# Fitting a nanobody to an LmbE-like protein

How can a binder cover oily side chains while satisfying the charges beside them? This site on a putative LmbE-like protein from Actinomycetes poses that problem, mixing aromatic rings with glutamates along its helices and loops. The structures here are computed, so every effect on binding is a prediction too.

Target sequence: MLARMTATDDRPALQPIREDWDTALCVVAHPDDMEFGAAAAVARWTRQGKKIVYCMVTSGEAGIDGMHPEQCAKTREAEQVESARIVGVDVVDFLRLPDGILEYGVPLRRAIAAEVRKHRPDIVVTNNFRDGWGGRALNQADHIATGKATLDAVRDAGNRWIFAEQLVDGTEPWGGVQEVWAAGSPGAEHGVDITDTFDLGVESLRTHRAYIDGLGWEHFDPAEFLAEASRQAGARMGVTHATMFEVFSMGWGD

Starting nanobody: QVQLQESGGGLVQPGGSLRLSCAASGFLPAGSVMGWFRQAPGKEREFVAASSRSGSGTNYADSVKGRFTISTDNAKNTVYLQMNSLNSGDTAVYYCAAGPVFPDRARLLNGYAYWGQGTQVTVSS

Predicted starting complex, target first:
């Protein structure tokens, strides 16, 4: 008798992420990074009245093989703005650093620290910045650089002597970021129930029309693609759909 | 850790059919794609077909489109390749591949983290 092999998910249950905050800044490498990650959670939070700002480190200009980077940047920025509006985000900043070749270092930290000082958020959200996805599959260099630099830039933004040239025209250090959250991280121990906003997350991903059309799949369905991840996280939290996060405490500035 | 096991290969006459199966043991991460590649003697391994885990998205090499059908059974962590109208050019070792793959890299050998050991398909008159 041949038994079929089945996968079991032995990962621990997800704890509900705290929602006792008012503002967040989301810092990710590329247009669509939010829509493949935390956008449905953002929709939940904006429905609660929270103010959330997106910051894209690049314009994703290298991401469509058949489209010249100059045209691709314009197209993907416009798609990201439309996508953000769907989930209640009115402000999308683009740092316009080069897609595909981000480096962790002082220039990237400086650029993100300026965003933190500008928006003065309670929470900062990024994506998985670990080297991999919890197995043999490697993460992309831009994701890794962005997340690492975001963690450091949050601390940098609170220090009056670091990137001090930014402290002009009324700009002050910001030491008020309480936590940084990395969506989809293999180390995630917290989750957000997105059951009621999952469809908004799907709608927000669909706005990336040029990207999706460039994938070469005959029947790519954003809803079914996103549902796989969200159901797996949801099972760890006892809900239909969840987004998972790794949480870093920033208790800086006491 | 994920292990992939192909089955269903064999000897078949031209015009015949075979159905390949690939069962994944272990936990495949969300966003995983399951695919088939093949390698004829003396040739490079080439893409055949890929599917999202749900089965909703599919991608086929031009040489097999209309003759081969990829399908999935997500509850069993299994991908299938139904091969119809086989010809001598389909003779190869068929490899199952899986893992989290960006959808635009599903045709690439280095897009996949996990590979099976292969199953032989021979089409002879």

Numbering is sequential along each chain, not an antibody scheme. Every swap is in the nanobody, and each mutant is compared with the working design, the best so far.

## S32R + G57L

Q: S32 in CDR1 grazes target E228, and G57 in CDR2 skims target W217, H219 and F220. Does predicted binding go up, go down or stay flat?

A: Down. No reliable bound arrangement emerges. Both swaps add bulk close to the target, so crowding is plausible.

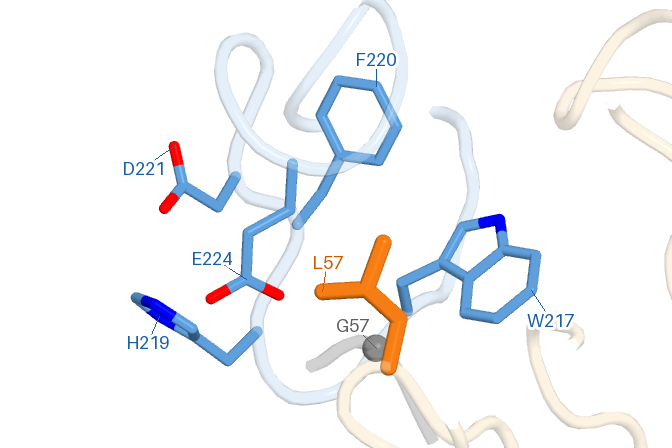
G57L near target W217, H219 and F220, with the old side chain gray, the new one orange and target residues blue. The close-ups each come from a single predicted structure, whose polar contacts are dashed; the text counts only contacts that most of the models share.

## G26A + S52N + Y114H

Q: G26 (CDR1) brushes target A7, and S52 (CDR2) brushes target W217. Y114 (CDR3) rests on target R136 and hydrogen-bonds to its backbone. Does this mutant favour or disfavour binding?

A: It disfavours predicted binding, and its placement is uncertain. The shorter histidine may miss tyrosine's hydrogen bond, though any of the swaps could be responsible.

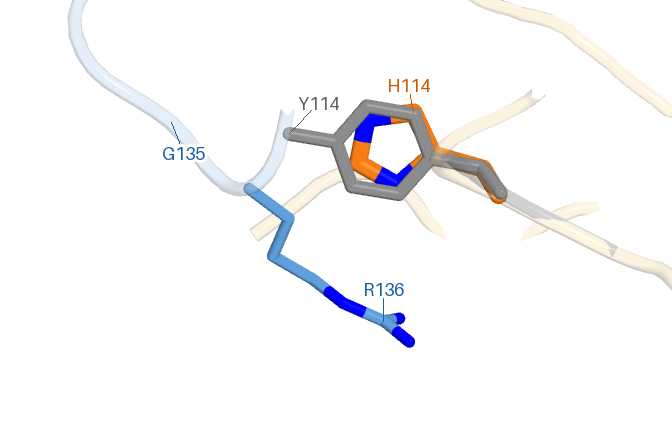
Y114H beside target G135 and R136, with the mutant overlaid on the earlier design's pose.

## P29N + V33W

Q: In CDR1, P29 lightly meets target Q232, and V33 lies against target W217. Is binding tightened or loosened?

A: Loosened, the prediction suggests, with no trustworthy docking. Tryptophan may overfill valine's space, or losing proline may relax the loop.

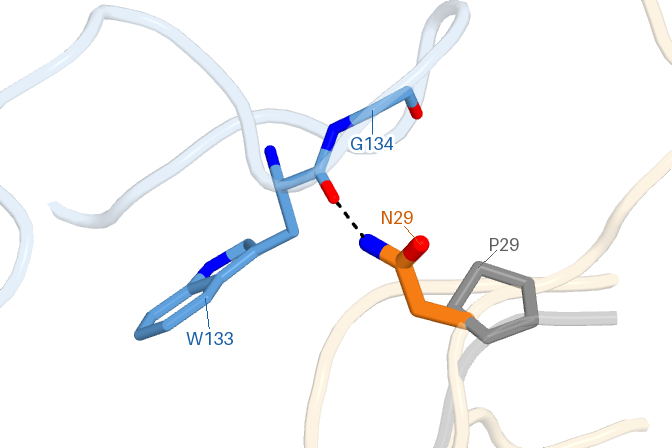
P29N, shown with target W133 and G134.

## S32Y + Y114F

Q: S32 sits at the edge of target E228, while Y114 holds target R136. Is this pair bad news for binding?

A: Yes, predicted binding suffers, and the complex is poorly defined. Phenylalanine lacks tyrosine's hydrogen-bonding hydroxyl, but position 32 also grows again, so the cause is ambiguous.

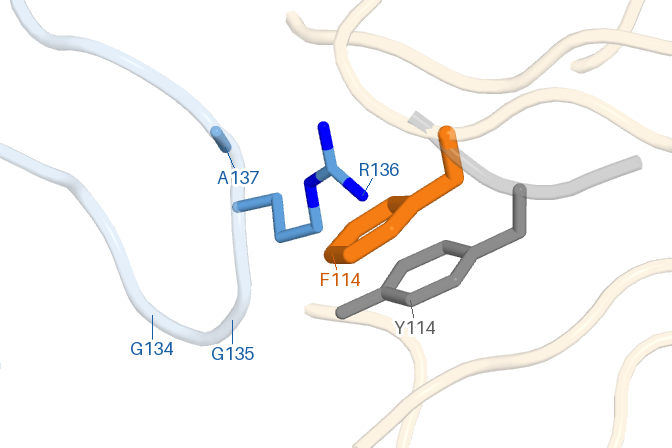
Y114F near target G135, R136 and A137.

## S54Y + F102N + Y114Q

Q: S54 (CDR2) hydrogen-bonds to target E224, F102 (CDR3) leans on target Q140 and H143, and Y114 meets target R136. How does predicted affinity change?

A: It falls, and the model cannot place the nanobody reliably. Replacing both CDR3 rings with amides probably sacrifices contact surface.

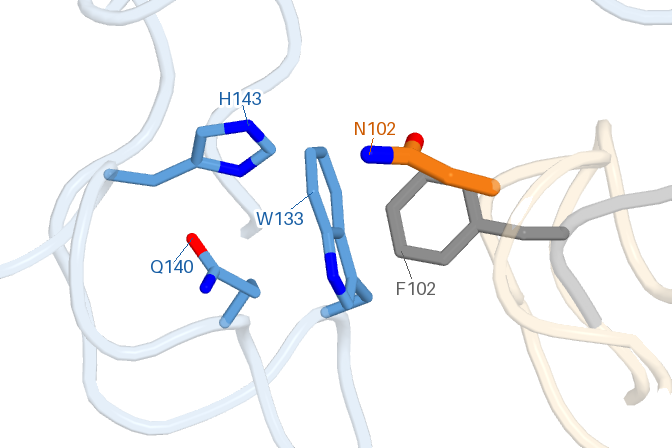
F102N among target W133, Q140 and H143.

## L28N + G57V

Q: L28 (CDR1) grazes target Q232, and G57 lies by the target's W217 loop. Up, down or flat?

A: Down, by prediction, with no dependable binding geometry. Both mutants that replace G57 fare worse, hinting that it needs glycine's smallness or flexibility, although neither changes it alone.

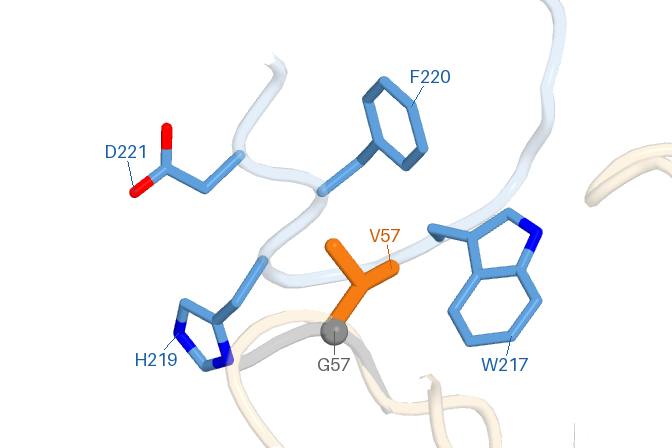
G57V near target W217, H219 and F220, with the mutant superimposed on the earlier design's pose.

## R53S + F102P

Q: R53 (CDR2) forms a salt bridge with target E228, and F102 contacts target Q140 and H143. Do these swaps favour or disfavour binding?

A: They do neither in the prediction, and are not kept. S53 hydrogen-bonds to E228, while P102 makes no lasting contact. The nanobody moves, losing Y114's hydrogen bond and the contacts of A30 and A113 with target A229 and A137. These losses do not explain the level result.

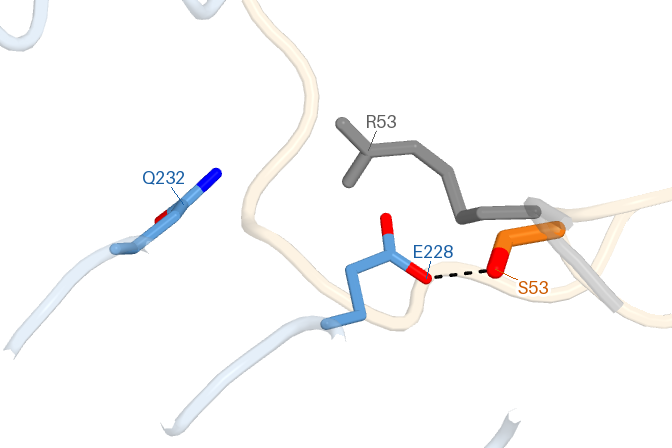
R53S beside target E228 and Q232.

## P103L + D104S

Q: In CDR3, P103 nestles against target L215, F220 and F225 and makes a backbone hydrogen bond to target W217. D104 skims target Y211 and L215. Tightened or loosened?

A: Tightened, according to the model, and this becomes the working design. L103 keeps the backbone bond and lies against W217, F220 and F225, while S104 grazes L215. Nanobody S56 gains a backbone bond to target D221, as S54 and S56 lose their bonds to target E224. Leucine may fit the aromatic cluster better, and removing a charge beside it may also help.

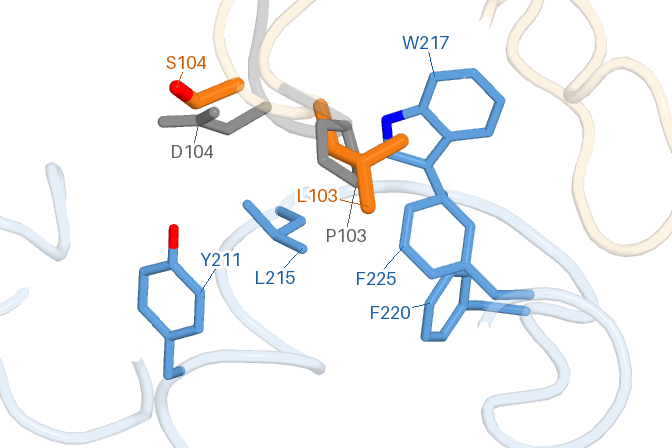
P103L + D104S with target Y211, L215, W217, F220 and F225.

## R53S + S56V + F102P

Q: R53 pairs with target E228, S56 (CDR2) meets target D221 and E224, and F102 rests on target Q140 and H143. Bad news for binding?

A: Yes, predicted binding suffers badly, and no credible complex forms. R53S + F102P was neutral earlier, so suspicion falls on the branched valine beside acidic residues. However, the working design has also changed since then.

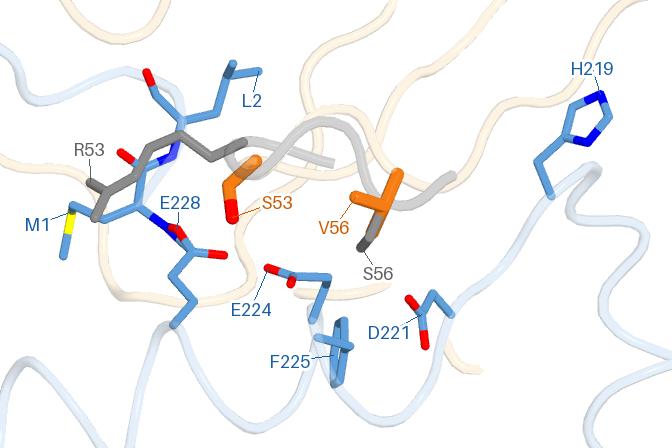
S56V + R53S near target D221, E224, F225 and E228.

## S54N + S104T + Y114R

Q: S54 now only brushes target E224 and E228, S104 grazes target L215, and Y114 still bonds to target R136. What happens to predicted affinity?

A: It falls sharply, leaving the docking unresolved. Arginine at 114 may repel R136, though the other swaps could contribute.

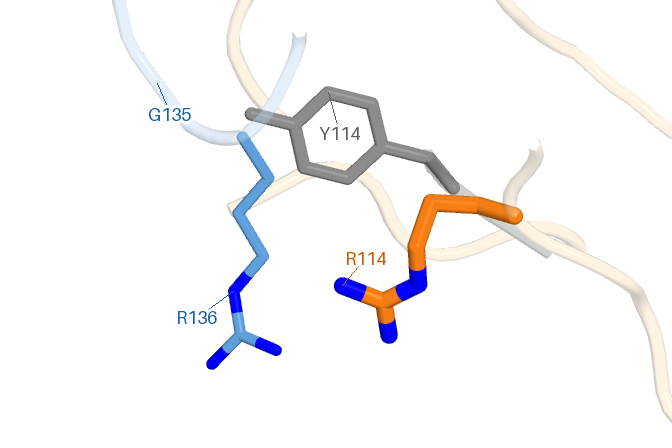
Y114R next to target G135 and R136.

## F27A + P100R

Q: F27 (CDR1) just reaches target R11, and P100 (CDR3) sits against target A137. Is binding up, down or flat?

A: Flat, as modelled, so the working design stays. A27 has no persistent contact, and R100 lies against target W133. Perhaps F27 contributes little and position 100 simply trades partners.

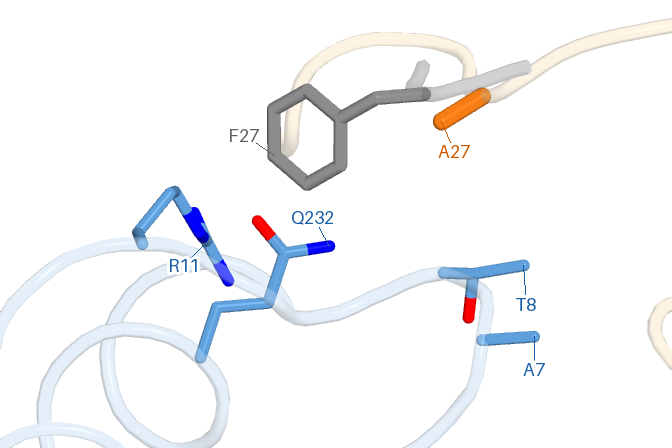
F27A near target A7, T8, R11 and Q232.

## L109R + G111A

Q: Neither L109 nor G111, both in CDR3, holds a contact with the target. Does swapping them favour or disfavour binding?

A: Neither, by prediction, and the swaps are dropped. Both positions stay off the target, which likely explains the tolerance, although nanobody F27 picks up target D9.

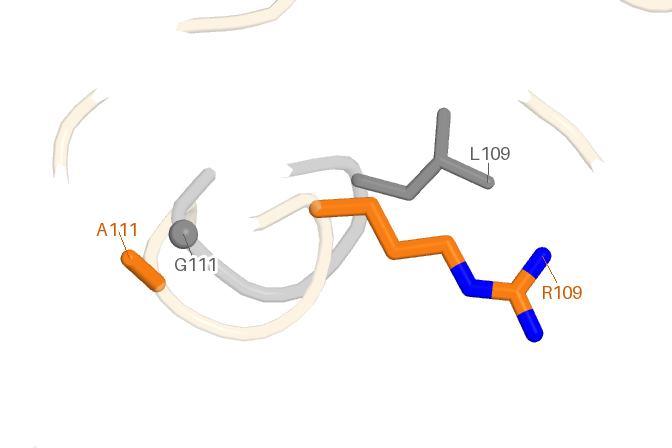
L109R + G111A, with no target residue near enough to draw.

## S52L + R53S + R105M

Q: S52 brushes target W217, R53 bridges to target E228, and R105 (CDR3) has no regular partner. Is binding tightened or loosened?

A: Greatly tightened, in the model, making this the working design. L52 reaches target W217, F220 and F225, S53 hydrogen-bonds to E228, and M105 stays unengaged. Nanobody F102 gains target N139, while V33 leaves W217. Leucine covering the aromatic rings is the likeliest reason, though it is not tested alone.

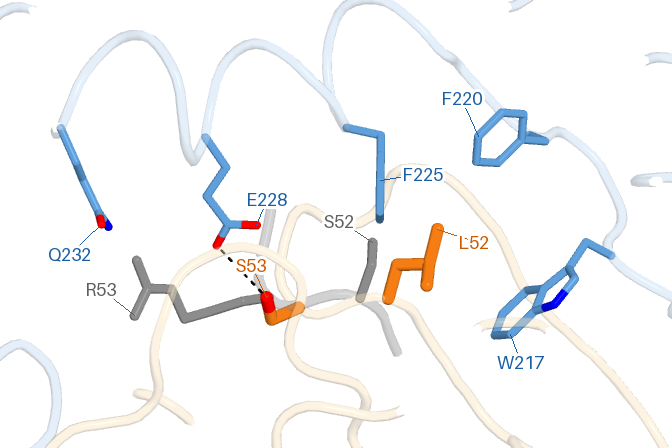
R53S + S52L with target W217, F220, F225 and E228.

## L52W + L103M + S104Y

Q: L52 covers target W217, F220 and F225. L103 now meets target F36 and W217, and S104 lies against target L215. Is this mutant bad news?

A: Yes, predicted binding suffers. W52 and Y104 keep the same partners, and M103 adds target Y211, I212, L215 and F220. The wider contacts do not account for the decline, but the extra bulk may strain the fit.

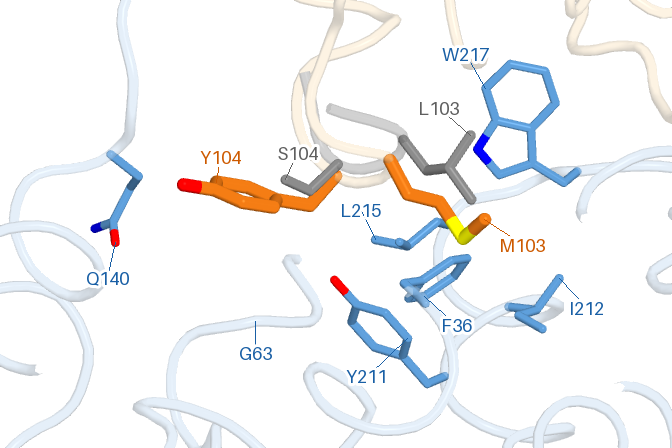
L103M + S104Y among target F36, Y211, I212, L215 and W217.

## F27Y + L52M + R107V

Q: F27 now has no stable partner, L52 covers the target's aromatic cluster, and R107 (CDR3) skims target L215. How does predicted affinity respond?

A: It falls. Y27 brushes target R11 and Q232, M52 keeps leucine's partners, and V107 is out of contact. The nanobody repositions: V33 and A50 gain target W217 and V101 gains target F225, but N59 loses its bond to target L215's backbone and F102 leaves target W133. Those losses may outweigh the gains.

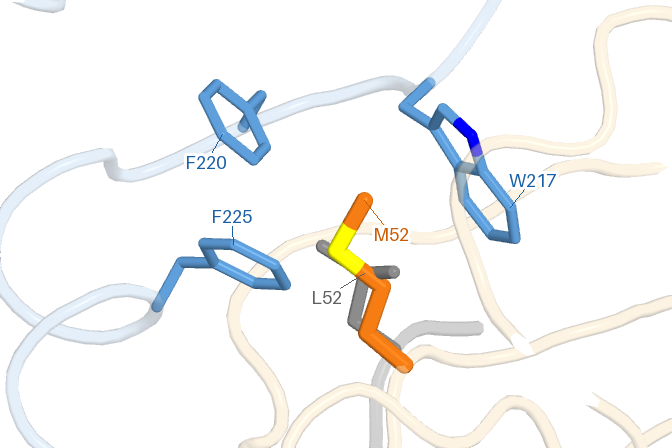
L52M against target W217, F220 and F225.

## What this target wants

The best design carries S52L + R53S + P103L + D104S + R105M. It is predicted to bind far better than the start, with moderate confidence in its interface.

Final nanobody: QVQLQESGGGLVQPGGSLRLSCAASGFLPAGSVMGWFRQAPGKEREFVAASLSSGSGTNYADSVKGRFTISTDNAKNTVYLQMNSLNSGDTAVYYCAAGPVFLSMARLLNGYAYWGQGTQVTVSS

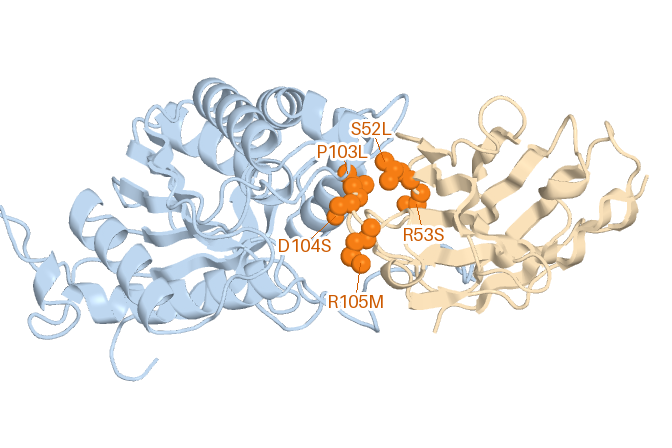
The whole final complex, with the target pale blue, the nanobody pale orange and changed side chains as orange spheres.

The predictions favour covering the target's aromatic patch, centred on W217, with leucines at nanobody positions 52 and 103. Serine suits 104 beside target L215, and suffices at 53 without a salt bridge to target E228. Backbone hydrogen bonds from nanobody S56, T58, N59 and L103 secure the target loop from L215 to D221. Nearby, the best design retains nanobody F102 against target Q140 and H143, and Y114 against target R136.

The predictions argue against enlarging nanobody S32, V33 or G57, replacing S54, S56 or Y114, and putting tryptophan or methionine at 52. All these swaps come in combinations, so each warning is provisional.